Mutations in an antibody Fv directed at a PadR family regulator

The starting design was an antibody Fv modelled against a PadR family transcriptional regulator from Desulfurococcus. All structures and binding outcomes described here were predicted computationally, not measured.

Target: MQLDEHEVARTRLLTAPSRMLVLMHLGARRKVDFIRAGLGAGTIYYNLILLEKAGLVRKSGNEYRLTSKGRKLAEALYGFLLKAKEILGDTTLQE

Starting design: VH: QVQLVQSGAEVKKPGASVKVSCKASGYTFTRSYVNWVRQAPGQGLEWMGEIYPLSGGAYYDEKFQGRVTMTRDTSISTAYMELSRLRSDDTAVYYCARTQTYLLSYEEYWGQGTTVTVSS VL: DIQMTQSPSFLSASVGDRVTITCRASQSVIYWLAWYQQKPEKAPKRLIYKASNLESGVPSRFSGSGSGTEFTLTISSLQPEDFATYYCQQDLDDPHTFGQGTKLEIK

The two are predicted to dock like this:
């Protein structure tokens, strides 16, 4: 069982900064990668600042990467979403 | 079976560069971080940095910033570490190591090491 | 950077002895601490991860304990194959850092 970046970007089980951590675990490193996954530019801008301040993401040139703490959280969040998908079938929590 | 096979020993002069390769097999190369660690003769282990092959993102210890580049070629499941402007105190055995995710953590795997000798 | 200090740097012991090696972190690493064994001309081998979890295939005479800034590796009854150099490493924070090592030799 796997999750793709669109499933992660749309989940209602995680807040936007947590979705972004998981997207980085899936290979996202530039703002365009988050846009392609389905996140809005304002959400991306704000939350990259938040994640850097929290010590979970580091900017290097025009790219972003997970710190050691960010990696640990991203891996835990990815595991949570996998388990959630196993139990619920999907993670969007349809209305 | 997981394997990390490194390139052979190198002898270099001060000021040169060296590029060590680390070929992975037996696991999904893109989903595990590759760490680079060195050990000078008679000395302890020194972490140099890591790369995430899926994204290509790398982090380097500040000690090596500006001299080290970590890259990968996902088509051949190979990680590389290049160290430039070599000095005699860069003489060491250089290791690559694969780490698992911390949720699914089990055996860690190391390459056999690559001896790099820097002498005049 | 989080500095890891091992104690002692050198230890002489006999087969059958109980051996304890300590590792102190300059700031809390919670439990993100591993112990490695290295024999001459070999790559390091991880024995313990997350402070107290034994790697598969590692004999039960090895144990790890501690959290925060103070950690111990214990060998309950030293065997001839246990003479090696031991390292702790934290990987909570970048850069990942090793202790300076503890060389365990036969008395």
């Amino acid at each position: 069982m796997q999750l793709d970046e669109h499933e992660v970007a749309r989940t209602r089980l995680l807040t936007a900064p947590s979705r972004m951590l998981v997207l980085m675990h899936l290979g996202a490193r530039r703002k365009v990668d988050f846009i392609r996954a389905g996140l809005g530019a304002g959400t991306i801008y704000y939350n990259l600042i938040l994640l850097e301040k929290a010590g979970l993401v580091r900017k290097s040139g025009n790219e972003y990467r997970l710190t050691s703490k960010g990696r640990k959280l991203a891996e835990a969040l990815y595991g949570f979403l996998l388990k959630a998908k196993e139990i619920l079938g999907d993670t969007t929590l349809q209305e | 079976q997981v394997q990390l096979v490194q390139s052979g020993a190198e002898v270099k002069k001060p000021g040169a560069s060296v590029k060590v390769s680390c070929k992975a097999s037996g696991y999904t190369f893109t989903r595990s971080y590759v760490n680079w660690v060195r050990q000078a003769p008679g000395q302890g282990l020194e972490w140099m940095g890591e790369i995430y092959p899926l994204s290509g993102g790398a982090y380097y210890d500040e000690k090596f910033q500006g001299r080290v580049t970590m890259t990968r070629d996902t088509s051949i499941s190979t990680a590389y570490m290049e160290l430039s402007r070599l000095r005699s105190d860069d003489t060491a055995v250089y290791y690559c190591a694969r780490t698992q995710t911390y949720l699914l953590s089990y055996e860690e795997y190391w390459g056999q090491g690559t001896t790099v000798t820097v002498s005049s | 950077d989080i500095q890891m200090t091992q104690s002692p740097s050198f230890l002489s012991a006999s087969v059958g002895d109980r051996v304890t090696i300590t590792c102190r972190a300059s700031q809390s690493v919670i439990y993100w601490l591993a112990w490695y064994q290295q024999k001459p001309e070999k790559a390091p081998k991880r024995l313990i991860y997350k402070a107290s979890n034994l790697e598969s295939g590692v004999p039960s005479r090895f144990s790890g304990s501690g959290s925060g800034t103070e950690f111990t590796l214990t060998i309950s009854s030293l065997q001839p194959e246990d003479f090696a150099t031991y390292y702790c490493q934290q990987d909570l924070d970048d850069p990942h850092t090793f202790g300076q090592g503890t060389k365990l030799e036969i008395k």

Numbering is sequential along each chain, and residues without a heavy-chain or light-chain label belong to the target. Initially, CDR-H2 lay against His25 and the adjoining loop, CDR-H3 met the helix bearing Arg71, Lys72 and Glu75, and CDR-L3 reached Arg58, Arg65, Ser68 and Lys72.

1. Heavy-chain Y52N + S55P and light-chain D91S replaced a tyrosine contacting His25, a serine against Gly27 and Arg29, and an aspartate salt-bridged to Lys72. Against the starting design, this variant likely won on binding, and all three mutations were carried forward. In a shifted pose, the asparagine hydrogen-bonded to the backbone and side chain of His25, the proline rested on Leu26 and Gly27, and the new serine's backbone bonded to Ser68 and Lys72. Heavy-chain Leu54 also reached Tyr78, suggesting a better-seated CDR-H2, although no mutation was tested alone.

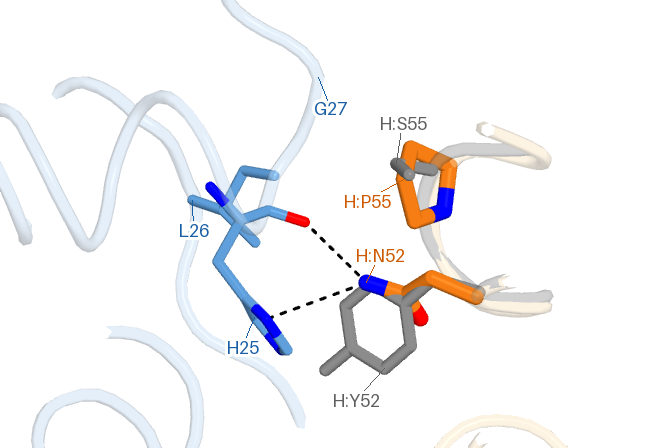
Heavy-chain S55P + Y52N are shown near His25, Leu26 and Gly27, with old side chains gray, new ones orange and target residues blue. Each close-up shows one of several predicted models, with close polar atoms joined by dashes; the description keeps to bonds found in a majority of the models.

2. Heavy-chain N52F + P55N + Y102P altered the contacts with His25, Leu26 and Gly27 and removed a tyrosine lying on Glu75 and Gly79. In the model, the variant appeared to bind worse than the best design so far. The asparagine engaged Gly27 and Arg29, but the phenylalanine only grazed Met24 and His25, and the proline had no lasting contact. Losing the His25 hydrogen bonds may have contributed.

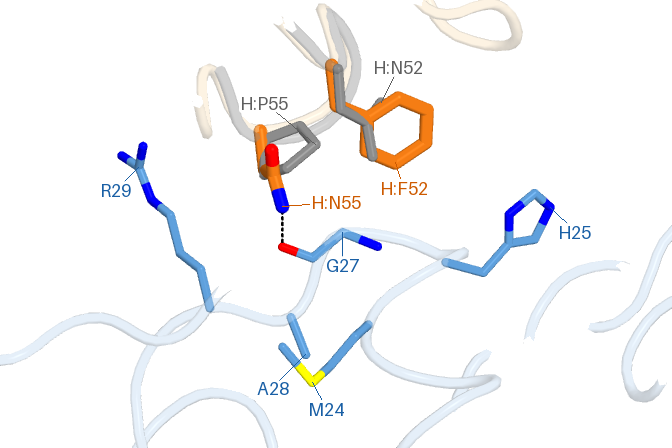
Heavy-chain P55N + N52F are shown with Met24, His25, Gly27 and Arg29.

3. Heavy-chain R31N + N52R + P55S changed residues touching Leu82, His25 and Leu26–Gly27, respectively. The variant was expected to bind far less avidly than the best design so far. The arginine bonded only to the backbone of His25, the serine turned to Gly27 and Arg29, and packing against Leu82 and Tyr78 was lost, plausibly weakening the nonpolar part of the interface.

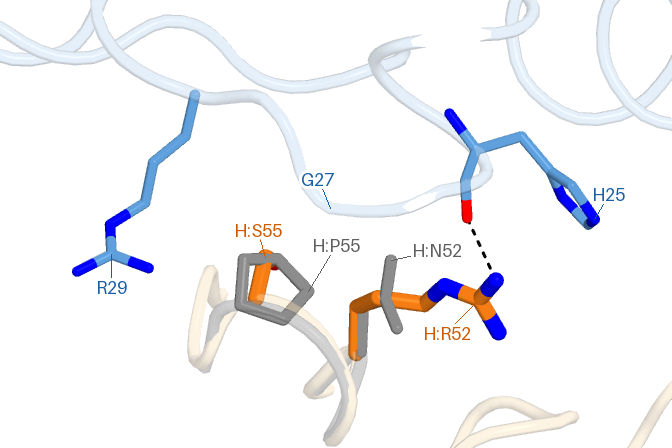
Heavy-chain P55S + N52R are shown with His25, Gly27 and Arg29.

4. Heavy-chain T101Y and light-chain L92Q + H96E replaced a threonine bonded to Glu75, a leucine contacting Ser68 and Lys69, and a histidine bonded to Ser68. The change was predicted to hurt binding severely. The glutamate gained a salt bridge to Arg71 and the tyrosine met Lys72 and Glu75, but heavy-chain Ala58 and Tyr59 released Arg65 and Arg71, respectively. The new contacts apparently did not repay those displaced.

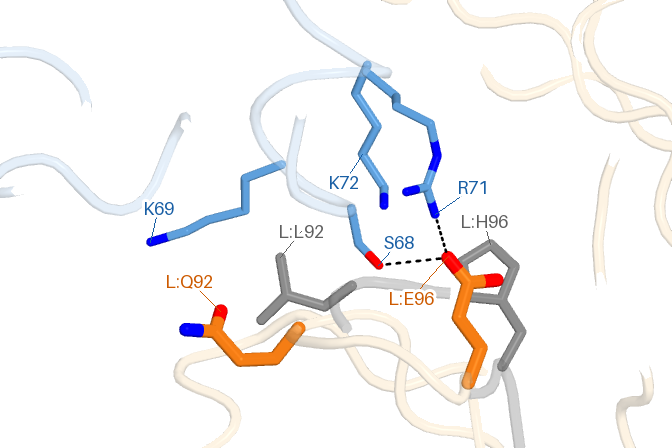
Light-chain H96E + L92Q are shown with Ser68, Lys69, Arg71 and Lys72.

5. Heavy-chain N52Q and light-chain S91Y + L92W enlarged the partner of His25 and two residues whose backbones bonded to Ser68. With these mutations, computed binding fell sharply. The aromatic residues stayed near Lys72, but the pose shifted, the glutamine bonded to the Leu66 backbone, and heavy-chain Leu54 left Leu26 and Tyr78. The added bulk may have unseated CDR-H2.

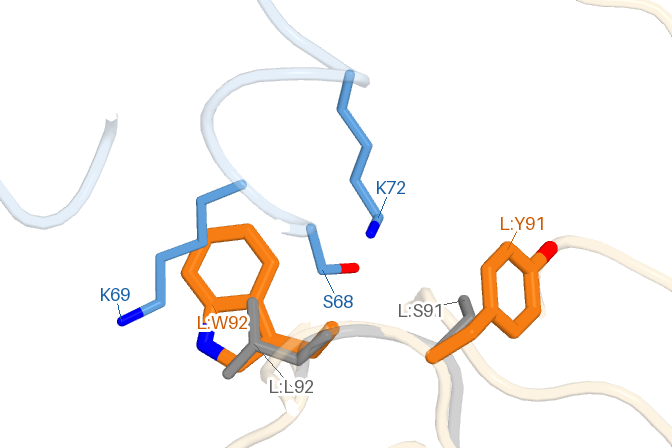
Light-chain L92W + S91Y are shown with Ser68, Lys69 and Lys72.

6. Heavy-chain Y33H + L54Y and light-chain H96T replaced a tyrosine against Arg71 and Glu75, a leucine against Leu26 and Tyr78, and the histidine at Ser68. Against the best design so far, the variant likely lost heavily on binding. It could not be placed reliably on the target, so no contacts explained the result.

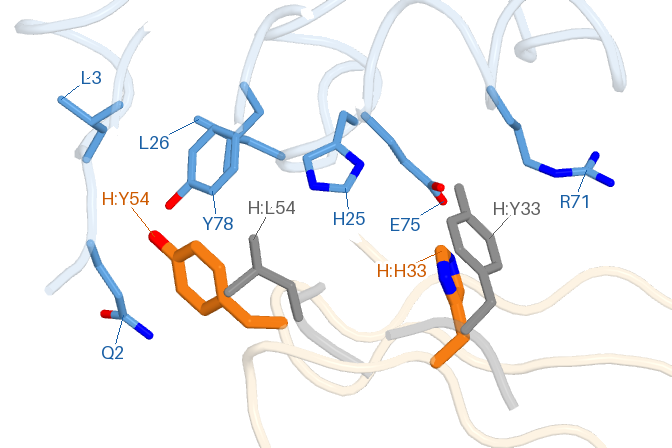
Heavy-chain L54Y + Y33H are shown with Leu26, Arg71, Glu75 and Tyr78.

7. Heavy-chain R31N + N52R and light-chain V29A changed the partners of Leu82 and His25, plus a valine without steady target contact. In the model, this left the Fv much worse at binding. The arginine preserved the His25 hydrogen bonds, yet the Leu82 contact vanished and heavy-chain Leu54 left Leu26 and Tyr78. Bonding to His25 thus seemed insufficient without the surrounding packing.

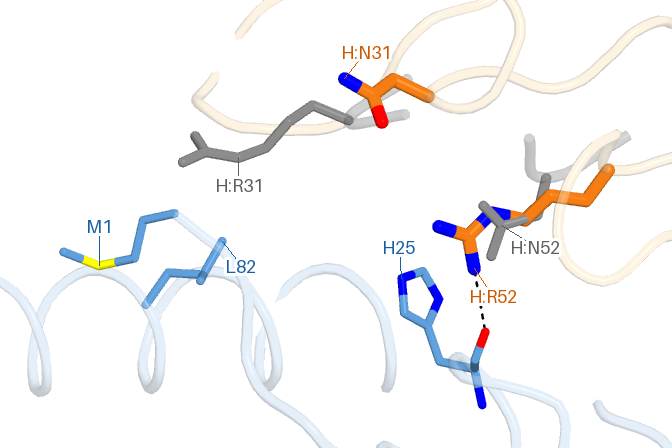
Heavy-chain N52R + R31N are shown with Met1, His25 and Leu82.

8. Heavy-chain T30Y + N52S and light-chain S91G replaced a threonine grazing Gln2, the asparagine at His25, and the serine at Ser68 and Lys72. The variant was expected to bind much less avidly than the best design so far. The tyrosine found no partner, the new serine only brushed Arg71, and the glycine retained Ser68 alone. Heavy-chain Leu54 again lost its packing, suggesting that CDR-H2 had slipped.

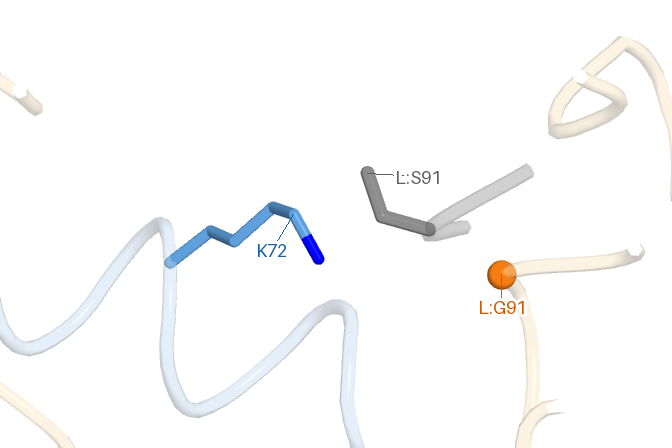
Light-chain S91G is shown with Lys72.

9. Heavy-chain R31D + E50G + P55L changed the arginine on Leu82, a glutamate salt-bridged to Arg71, and the proline on Leu26 and Gly27. The change was predicted to hurt binding greatly. The Fv adopted a different pose, with the leucine on Glu75 and Tyr78 and the other two residues disengaged. Removing a countercharge for Arg71 may have released an anchor.

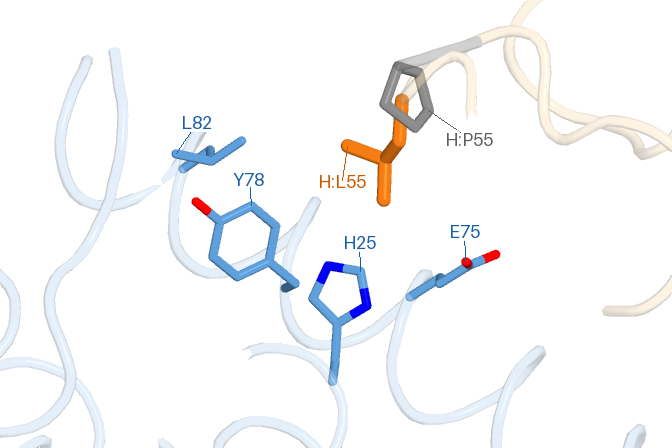
Heavy-chain P55L is shown with His25, Glu75, Tyr78 and Leu82.

10. Heavy-chain L54T + Y59N and light-chain D94S replaced the leucine on Leu26 and Tyr78, a tyrosine against Arg65 and Arg71, and an aspartate paired with Arg71. Once they were applied, modelled binding dropped steeply. No dependable pose emerged, perhaps because small polar side chains supplied neither the packing nor the charge.

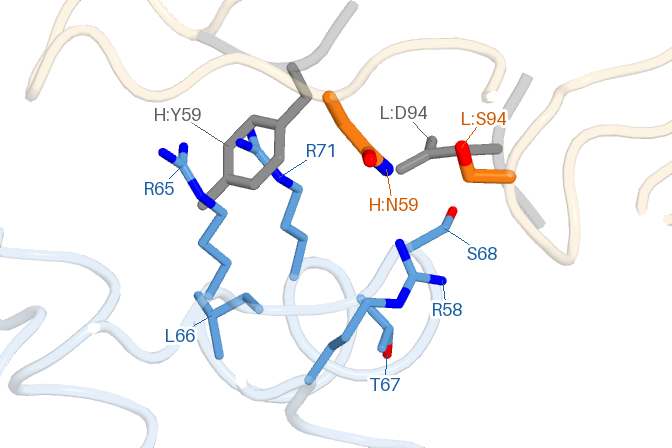
Heavy-chain Y59N and light-chain D94S are shown with Arg58, Arg65, Ser68 and Arg71.

11. Heavy-chain Y59F + Y102T and light-chain S91L changed the tyrosine on Arg65 and Arg71, the tyrosine on Glu75 and Gly79, and the serine at Ser68 and Lys72. The variant likely lost on binding to the best design so far. The threonine kept Glu75 and the leucine kept the backbone bonds, but the phenylalanine moved to Arg58. The shifted pose separated heavy-chain Asn52 from His25, a possible cause.

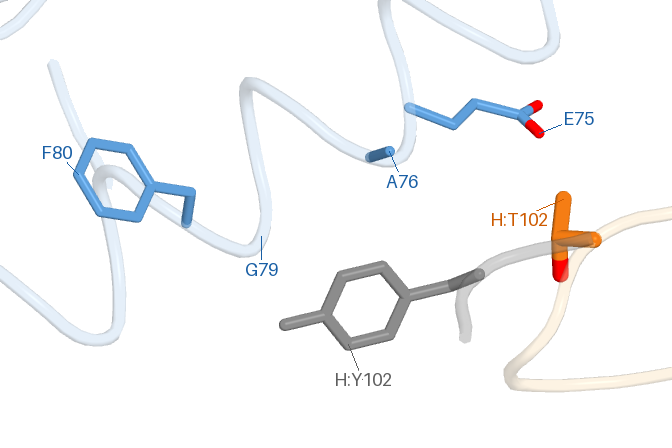
Heavy-chain Y102T is shown with Glu75, Ala76, Gly79 and Phe80.

12. Heavy-chain T30I + T99R and light-chain I30Q replaced the threonine grazing Gln2 and two residues lacking stable target contacts. In the model, the variant appeared to bind better than the best design so far, and all three mutations were carried forward. The isoleucine packed against Gln2 and the glutamine brushed Lys69, while the arginine sat near the like-charged Lys72. Added packing at the rim may have helped, but the contacts showed no benefit from the arginine, and individual contributions remained unresolved.

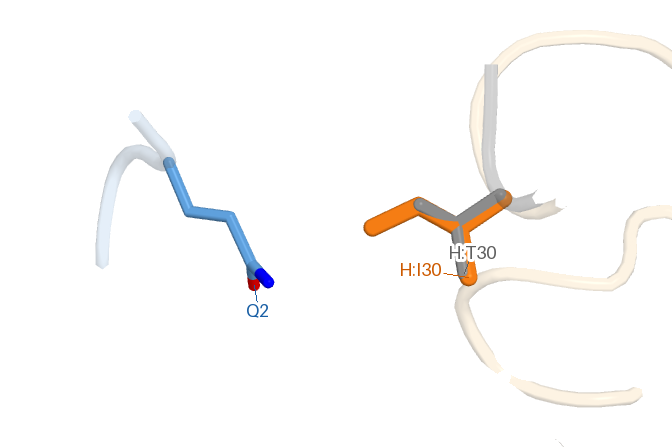
Heavy-chain T30I is shown with Gln2.

13. Heavy-chain N52Y + P55S and light-chain V29A restored the starting residues opposite His25–Gly27 and shortened the noncontacting valine. The variant was expected to bind far less avidly than the best design so far. The tyrosine still bonded to His25, but the serine met Gly27 and Arg29 without Leu26, and heavy-chain Leu54 lost Tyr78. This supported a role for the asparagine and proline together, though V29A could also have mattered.

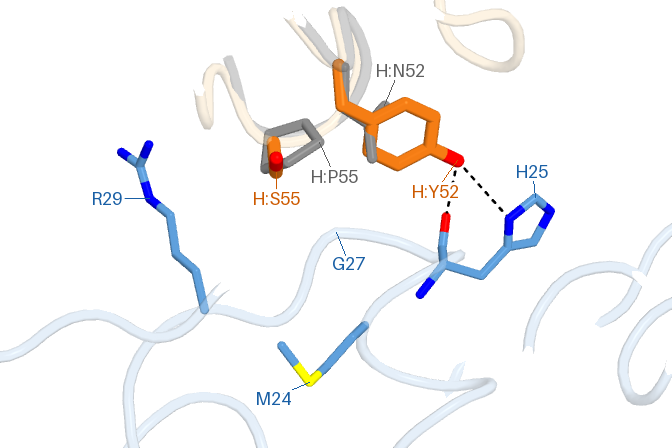
Heavy-chain P55S + N52Y are shown with Met24, His25, Gly27 and Arg29.

14. Heavy-chain N52H + P55L and light-chain D94T changed the partners of His25–Gly27 and the aspartate paired with Arg71. The change was predicted to hurt binding badly. Both new heavy-chain residues engaged Leu26, but the threonine scarcely reached Arg71, and heavy-chain Tyr33 moved from Arg71 and Glu75 to His25. The shifted Fv probably gave up too much of its hold around Arg71.

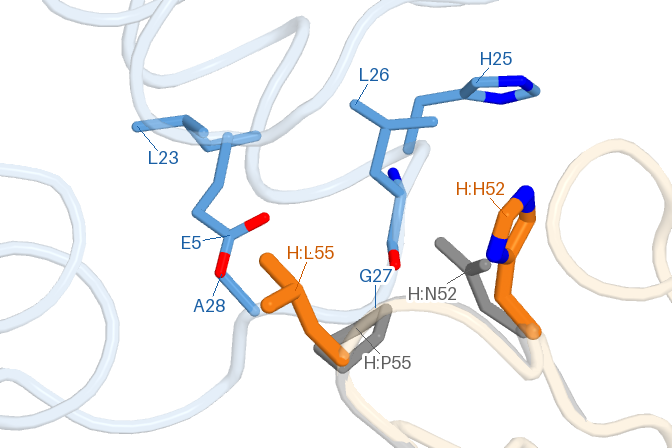
Heavy-chain P55L + N52H are shown with Glu5, His25, Leu26, Gly27 and Ala28.

15. Heavy-chain L54G + A58T and light-chain W32Y replaced the leucine on Leu26 and Tyr78, an alanine whose backbone bonded to Arg65, and a tryptophan against Lys72. With these mutations, computed binding went down sharply. The threonine and tyrosine kept their predecessors' contacts, whereas the glycine made none. The missing leucine was the likeliest cause, although heavy-chain Tyr59 also left Arg65.

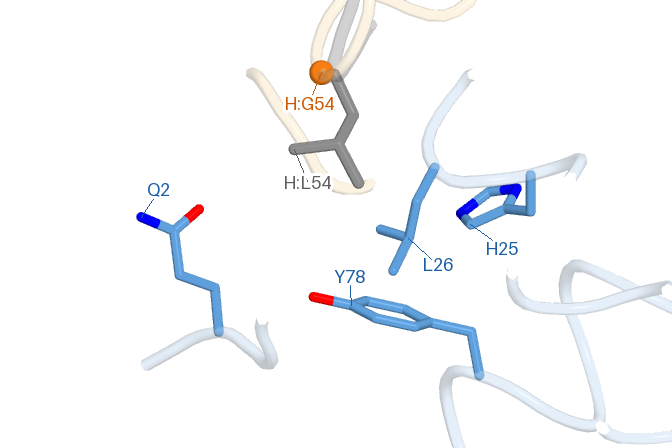
Heavy-chain L54G is shown with Gln2, His25, Leu26 and Tyr78.

16. Heavy-chain E50R and light-chain D93E + D94K reversed the charges of both salt-bridge partners of Arg71 and lengthened an aspartate skimming Arg58 and Ser68. Against the best design so far, the variant likely lost on binding by a wide margin. Its placement was uncertain, though repulsion from Arg71 was a plausible explanation.

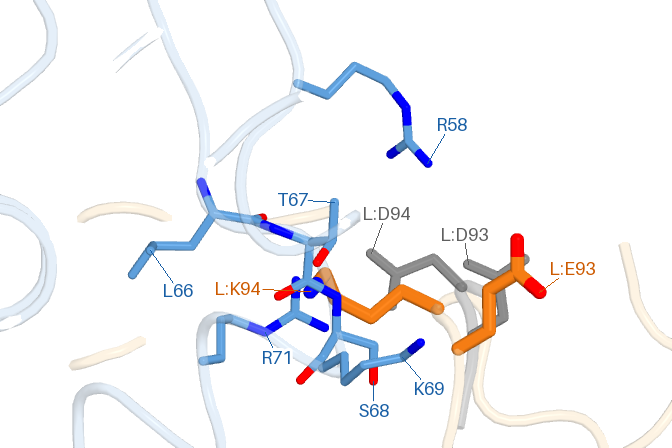
Light-chain D94K + D93E are shown with Arg58, Ser68, Lys69 and Arg71.

Variant 12 was the best design overall and was predicted to bind far better than the start. It carried heavy-chain T30I + Y52N + S55P + T99R and light-chain I30Q + D91S.

Final design: VH: QVQLVQSGAEVKKPGASVKVSCKASGYTFIRSYVNWVRQAPGQGLEWMGEINPLPGGAYYDEKFQGRVTMTRDTSISTAYMELSRLRSDDTAVYYCARRQTYLLSYEEYWGQGTTVTVSS VL: DIQMTQSPSFLSASVGDRVTITCRASQSVQYWLAWYQQKPEKAPKRLIYKASNLESGVPSRFSGSGSGTEFTLTISSLQPEDFATYYCQQSLDDPHTFGQGTKLEIK

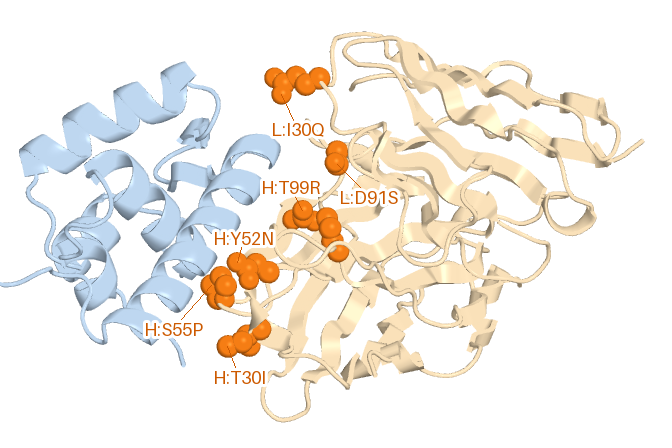
The final complex is shown with the target pale blue, the binder pale orange and side chains differing from the start as orange spheres.

Although mutations were always tested in groups, the predictions favored holding two target patches at once. Around His25, Leu26 and Tyr78, they favored a compact hydrogen-bonding amide at heavy-chain position 52 and nonpolar packing from heavy-chain Leu54 and Pro55, flanked by heavy-chain Ile30 and Arg31. Around the basic Arg71, they favored acids at heavy-chain position 50 and light-chain position 94, with aromatic packing from heavy-chain Tyr33 and Tyr59. Light-chain Ser91, Leu92 and His96 supplied hydrogen bonds to Ser68. The predictions disfavored combinations that removed or reversed those acids, put bulkier residues at light-chain positions 91 and 92, or drew heavy-chain Leu54 away from Leu26 or Tyr78, even when new contacts formed elsewhere.